# Reading a two-helix binder on the surface of scallop phospholipase A2

## The surface being covered

The patch of phospholipase A2 covered by this binder is largely greasy, with basic and polar residues among the hydrophobic ones. The target comes from Pectinidae, the scallop family, and such enzymes cut fatty acids from phospholipids. The binder is a 63-residue minibinder that lays two helices on the patch. No binding was measured here: structures and outcomes alike were computed.

Target sequence: MDWSVRHAVIGVIFLVAVVSGERAHRWRRSLPQLNKMIRTVTGKSGLDFNGYGNWCGVGGSGEPVDEIDRCCKAHDLCYDNIATKACKSAKGEILTTYTTIYNWTLTNGHLQCNDVFPCQHALCMCDRQATTCFALNLASYDNGKRSRIGILIGKLLAF

Starting binder sequence: NDEDDILDDEIFGAVVMIQILAAIIAKLEKNFPGDPDGQKEIKRLKKEKKETKEELKRLLAQL

Computed backbone of the complex, before any changes:
Amino acid sequence: MDWSVRHAVIGVIFLVAVVSGERAHRWRRSLPQLNKMIRTVTGKSGLDFNGYGNWCGVGGSGEPVDEIDRCCKAHDLCYDNIATKACKSAKGEILTTYTTIYNWTLTNGHLQCNDVFPCQHALCMCDRQATTCFALNLASYDNGKRSRIGILIGKLLAF
Amino acid sequence: NDEDDILDDEIFGAVVMIQILAAIIAKLEKNFPGDPDGQKEIKRLKKEKKETKEELKRLLAQL
């Protein structure tokens, strides 16, 4: 299911099921897990990648500007793929990839995804793919390609 | 240290959630203009976005 189909479903299901107070709080546990994985493997905060290039962060389009940005594009596509397969919601919920919690371990330098349920495992694999990709390309990380984090935070806090 | 790492994790989560909410609101405004149910949902999401922004401010104050 692509983003266009997801958006049609948002208008109907989001009004009833997905936007309850319970869903609003689940991201507090799930979104930090990606940041922890990135930090554990690369030593950088996930914020150092947010706003990098054309693909790092929410959304994306165009050609990746470098290999770090290619990691982000692949990650975005991985999320799109699992949303229509392993993480497809029977109720058409579109935030499943942002609210699903998984288990992972790092043993002797090997990052292992430990869930048996399809969505949790697939989501962990997407995040592992991106984190591993970042680590492999970290020498090419160029802070000049990141949108200014202070400007981004300032825009989020404006109102 | 572990406290700084937890704070960084929480800041990351709040930033990304604000971005996700902004994207959803924009899509609803584009695809359901003038729809009463859509406008009610947009209002609710804007409230959640505002609350998440206040949470982010509290987190940043701890830096």

On the target, L31, L47, L95, Y98 and L156 offer hydrophobic contacts, N35 and N50 offer polar ones, and R39 carries positive charge. In the starting model, binder helix 1 supplies most of the contacts, with D5, D8 and D9 near R39 and F12 among L31, L34, N35, G46 and L47. Helix 2 adds contacts near the target's W27 and L157. Each variant below is compared with the best-ranked sequence so far, the parent sequence, and replaces it only by ranking higher.

## Helix 1, from the acidic turn to I24

The first variant was D9Q+Q19M+I24R. In the parent sequence, D9 packed on the target's P32, hydrogen-bonded N35 and formed a salt bridge with R39; Q19 hydrogen-bonded N50 and touched V58; I24 packed on L95. The variant ranked far lower, and the model gave no reliable placement for it. Losing D9's negative charge opposite R39 may have contributed, but the three mutations cannot be separated.

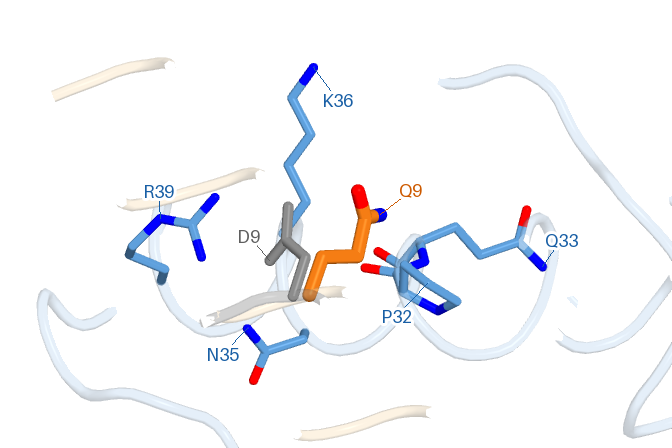
Close-up of D9Q laid onto the parent's pose, with the old side chain gray, the new one orange and target residues including P32, N35, K36 and R39 blue. Throughout, dashed lines are the polar contacts of just the one model drawn; some don't hold up in repeat predictions, and the text doesn't count them.

Next came F12L+G13F+E48L. F12 sat among the target's L31, L34, N35, G46 and L47, while G13 and E48 made only marginal contacts, both near W27. The calculation strongly disfavored this variant, again without a dependable pose. A bulky phenylalanine replacing glycine may have crowded the interface, though F12L could equally matter.

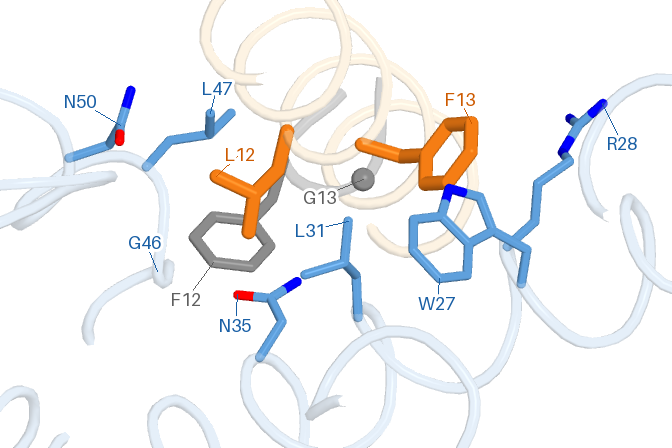
Close-up of F12L and G13F, with target residues including W27, L31, N35 and L47.

M17F+Q19I+K27H followed. M17 packed on the target's W27 and L31, Q19 had its N50 hydrogen bond and V58 contact, and K27 touched nothing steadily. Computed binding went down. F17 kept both of M17's contacts, and I19 packed on V58 and L156 but lost the bond to N50. K53 gained hydrogen bonds to the backbone of L157 and F159. Isoleucine's side chain cannot hydrogen-bond, which may have left N50 poorly served.

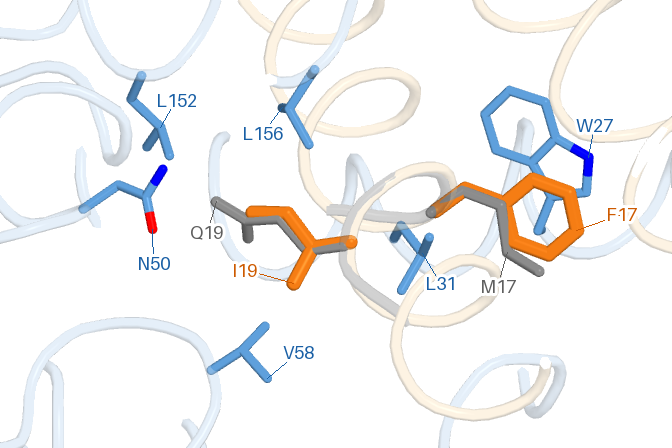
Close-up of Q19I and M17F, with target residues including W27, L31, N50, V58 and L156.

In N1S+D8N+I20V, N1 had no steady contact, D8 hydrogen-bonded the target's N35 and S45 and formed a salt bridge with R39, and I20 packed on Y98. This variant ranked higher and became the parent sequence. N8 kept both hydrogen bonds but not the salt bridge; V20 touched V58 as well as Y98. D9 gained a contact with K36 and I24 one with I94, while K53 lost L156. With D5 and D9 still facing R39, D8's charge was perhaps dispensable.

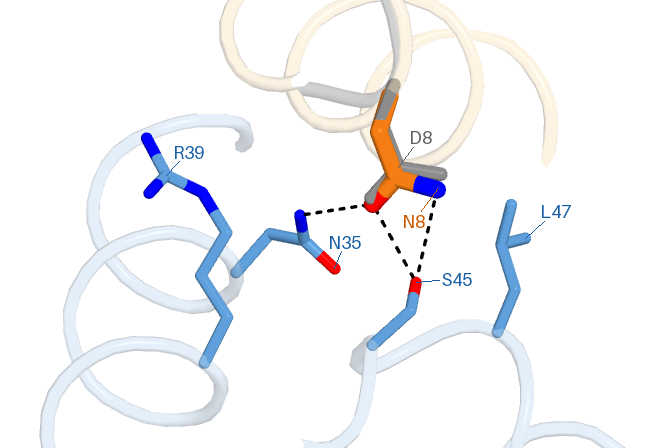
Close-up of D8N, with target residues N35, R39, S45 and L47.

## The N35, R39 and L47 neighborhood

N8Y+D9V+M17I changed three contact residues: N8, bonded to the target's N35 and S45; D9, now touching P32 and K36 as well as bonding N35 and R39; and M17, on W27 and L31. The predicted loss was large, and no trustworthy pose emerged. Valine removes the negative charge facing K36 and R39, a plausible but unisolated cause.

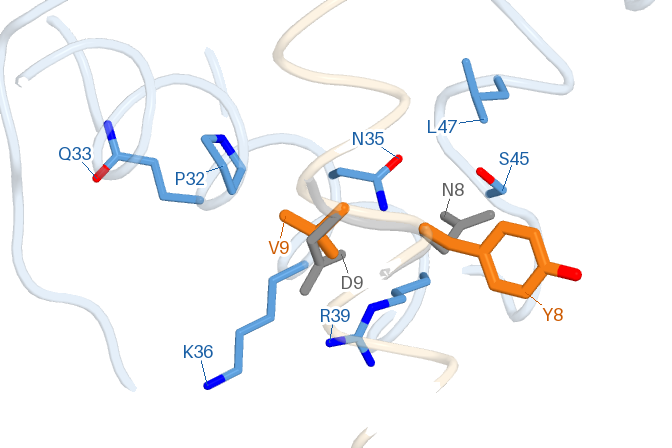
Close-up of D9V and N8Y laid onto the parent's pose, with target residues including N35, K36, R39 and S45.

The variant F12I+A14I+K57P altered F12 in its setting of L34, N35, G46 and L47, A14 against the target's W27, and K57 against L157. It underperformed badly in silico, with its placement unresolved. Proline fits poorly inside a helix, so K57P may have hurt, but the other two mutations remain candidates.

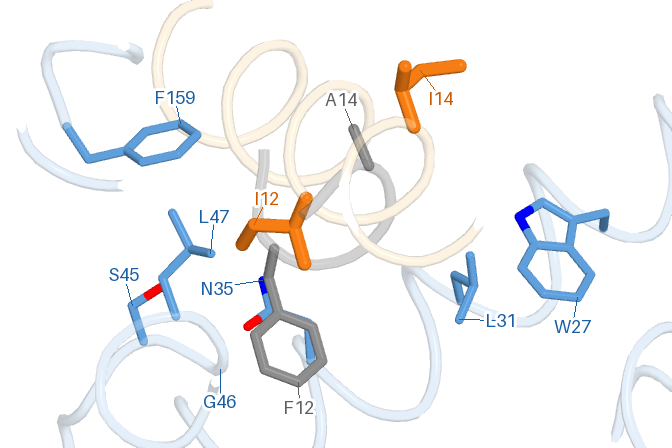
Close-up of F12I and A14I, with target residues including W27, L31, N35 and L47.

D9E+F12M+L60M again touched D9, with its P32, K36, N35 and R39 contacts, and F12, with its L34, N35, G46 and L47 contacts; L60 packed on the target's I153. It ranked far lower, and the model could not settle the complex. Glutamate preserves the charge at position 9, so charge loss cannot be the explanation here. Losing the aromatic ring at position 12 might be.

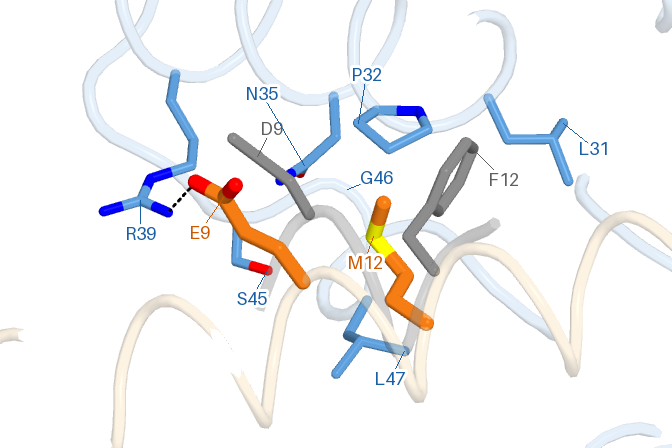
Close-up of F12M and D9E, with target residues including P32, N35, R39 and L47.

In F12L+E41Q+E48Q, F12 was the only mutated residue with substantial contacts: E41 had none that were steady, and E48 merely grazed the target's A24 and W27. Computed binding fell sharply, and the pose was unreliable. Leucine is smaller than phenylalanine and lacks its ring, so it may fill the space beside L34 and L47 less well.

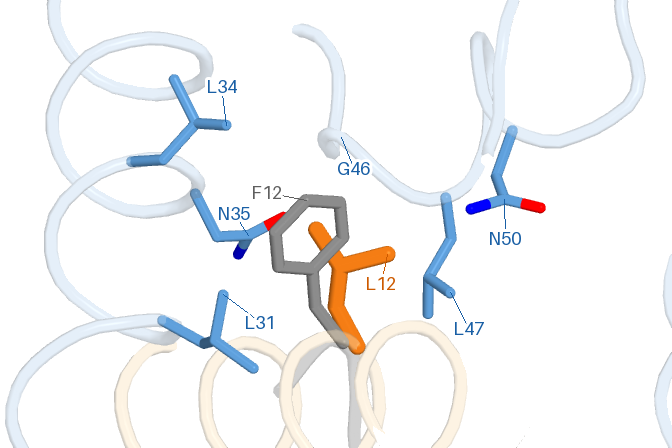
Close-up of F12L laid onto the parent's pose, with target residues including L31, L34, N35 and L47.

## Helix 2 near W27, and back to the acidic turn

I11W+R44Y+E48Y combined I11, which packed on the target's L47, with R44, close to the like-charged R23, and E48, at the margin of A24 and W27. The calculation strongly disfavored it, even though contacts increased. W11 still met L47, Y44 packed on V16 and S20, and Y48 touched R23, A24, W27 and L95, with a hydrogen bond to R23's backbone. V20 lost V58. The contacts do not explain the size of the drop.

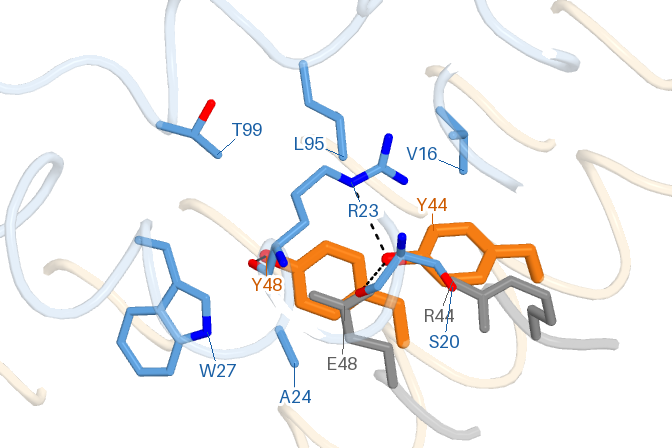
Close-up of E48Y and R44Y, with target residues including V16, S20, R23, W27 and L95.

D5N+D9E+E10Y returned to the acidic turn. D5 packed on and formed a salt bridge with the target's R39, D9 made its usual contacts, and E10 lay at the edge of P32. A large predicted loss followed. N5 still touched R39 but without the salt bridge; E9 kept its salt bridge but lost the hydrogen bond to N35; Y10 packed on R28 and P32. Q19 also lost its bond to N50. The missing charge at position 5 may have weakened the pairing with R39.

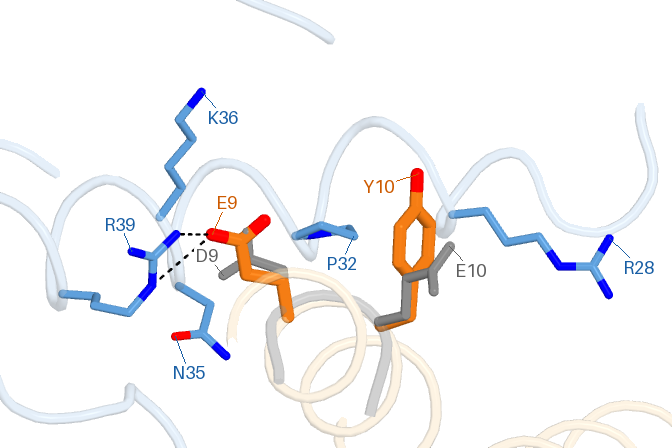
Close-up of D9E and E10Y, with target residues R28, P32, N35, K36 and R39.

For V20I+E48M+E54K, V20 packed on the target's V58 and Y98, E48 made its marginal contacts, and E54 had none. The variant ranked level with the parent sequence, which was kept. I20 held Y98 but not V58, while M48 packed on A24 and L95. These small exchanges may have offset one another.

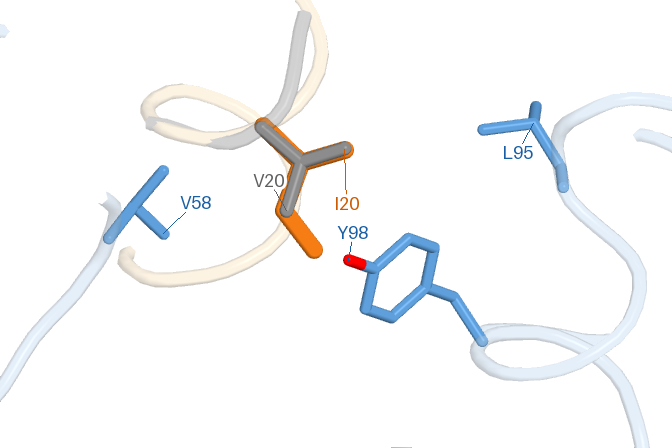
Close-up of V20I, with target residues V58, L95 and Y98.

## The hydrophobic stripe from L47 to F159

F12A+I24L+L28I changed F12, on the target's L34, N35, G46 and L47; I24, on I94 and L95; and L28, which had no steady contact. It ranked far lower, with no pose worth trusting. Alanine leaves much less hydrophobic surface than phenylalanine, a likely contributor, though I24L was not tested separately.

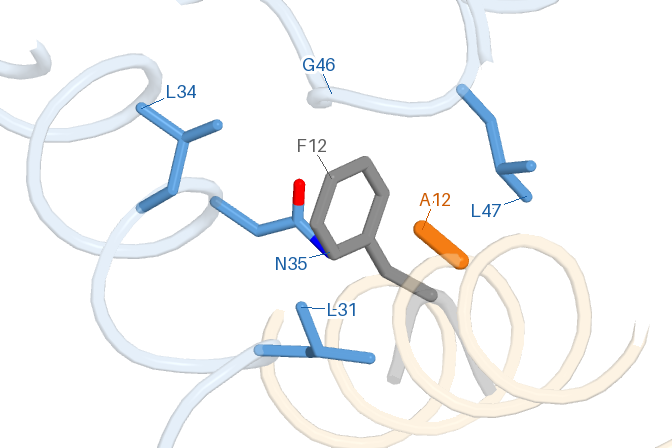
Close-up of F12A, with target residues L31, L34, N35, G46 and L47.

V15A+F32L+L45V altered V15, which packed on the target's L47 and L156, together with two residues lacking steady contacts. The variant underperformed in silico. A15 hardly reached L47 and I153, and V20 lost V58, although L32 gained contacts with R6 and I10. The smaller side chain at position 15 probably gave up useful hydrophobic contact.

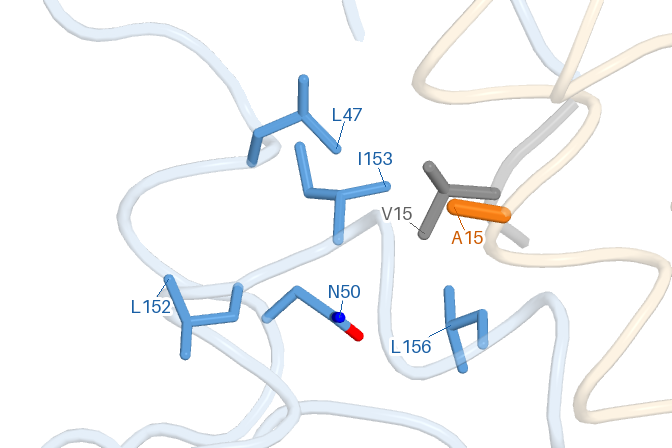
Close-up of V15A, with target residues including L47, N50, I153 and L156.

V15I+G38Q+K53L began from the same V15 contacts; G38 touched nothing steadily, and K53 packed on the target's L157. This variant outperformed the parent sequence in silico and replaced it. The pose shifted: I15 packed on L47, L53 on F159, M17 on Y98, L21 on L95 and L45 on I94. N8 lost its bonds to N35 and S45, and I11 lost L47. Added hydrophobic contact may have outweighed those losses, with credit shared among the mutations.

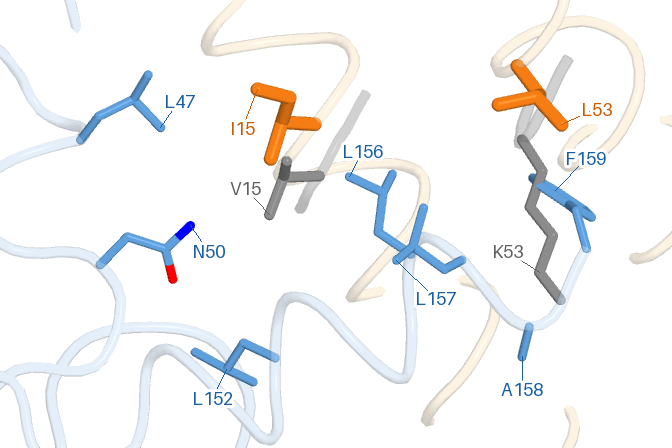
Close-up of V15I and K53L, with target residues including L47, L156, L157 and F159.

F12K+A23V+E48I was made in this new parent. F12 packed on the target's L31, L34, N35, G46 and L47, A23 lay at the edge of V58, and E48 at that of W27. Computed binding dropped steeply, and the model found no convincing pose. Lysine would place a positive charge among the leucines that F12 had contacted, a probable problem.

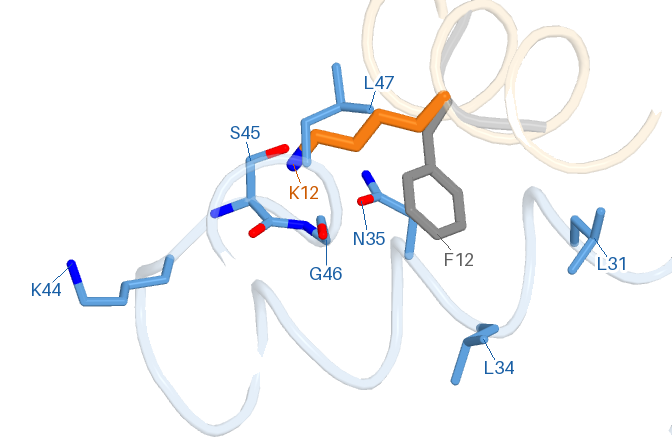
Close-up of F12K laid onto the parent's pose, with target residues including L31, L34, N35 and L47.

Q19D+L21M+L53Y changed Q19, bonded to the target's N50 and touching V58; L21, on L95; and L53, on F159. It ranked lower. D19 kept V58 but lost N50, and neither M21 nor Y53 made a steady contact. The pose shifted, restoring N8's bonds to N35 and S45 and giving D9 one to K36's backbone, but I15 lost L47, I18 lost L156 and L45 lost I94. The lost hydrophobic contacts may have cost more than the polar ones returned.

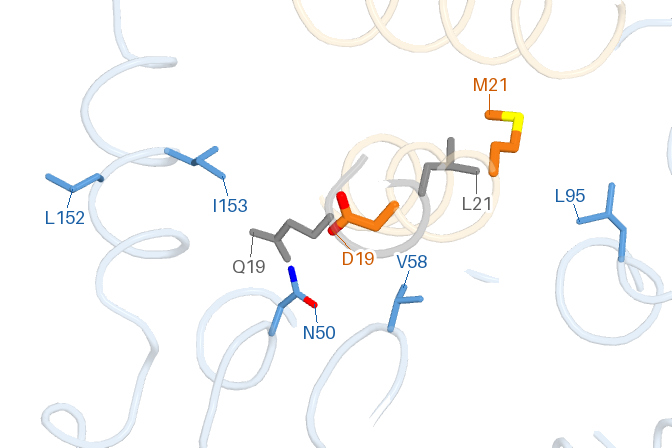
Close-up of Q19D and L21M, with target residues including N50, V58, L95 and I153.

The best-ranked sequence is therefore the parent carrying N1S+D8N+V15I+I20V+G38Q+K53L, a predicted gain over the start.

Final binder sequence: SDEDDILNDEIFGAIVMIQVLAAIIAKLEKNFPGDPDQQKEIKRLKKEKKETLEELKRLLAQL

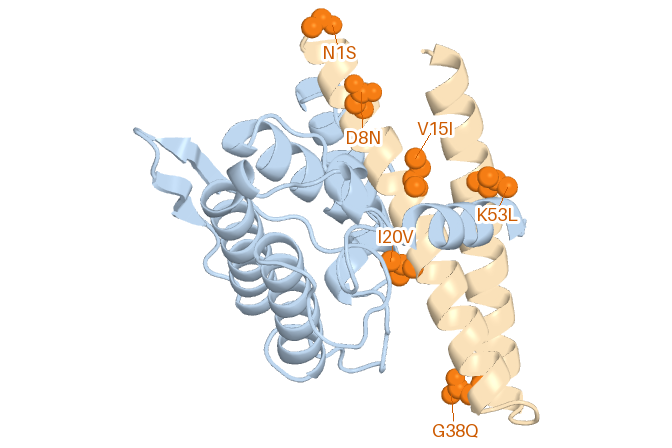
The whole final complex, with the target pale blue, the binder pale orange and the side chains that differ from the start shown as orange spheres.

## What this surface wants from a binder

The predictions favor a phenylalanine at binder position 12, against the target's L31, L34, N35, G46 and L47. Leucine, isoleucine, methionine, alanine and lysine all appeared there in variants that ranked far lower. Each had companion mutations, so the case is strong but not isolated.

Near R39, the safer choice is to keep aspartate at positions 5 and 9. At 9, even glutamate appeared only in much weaker variants, so charge alone does not seem sufficient. Position 8 appears to tolerate asparagine in place of aspartate.

Along the rest of helix 1, the calculations favor isoleucine over alanine at 15, methionine at 17, and glutamine at 19, where it can bond N50. Valine and isoleucine look interchangeable at 20, and aliphatic residues suit 21 and 24. On helix 2, leucine at 53 can meet F159. All of these lessons come from combined mutations.

What to avoid, on this evidence, is shrinking or charging position 12, giving up the acidic pairing with R39, or placing proline within helix 2. Nor should extra contacts be taken as proof of better binding: the tyrosines at 44 and 48 added several, yet their variant ranked far lower.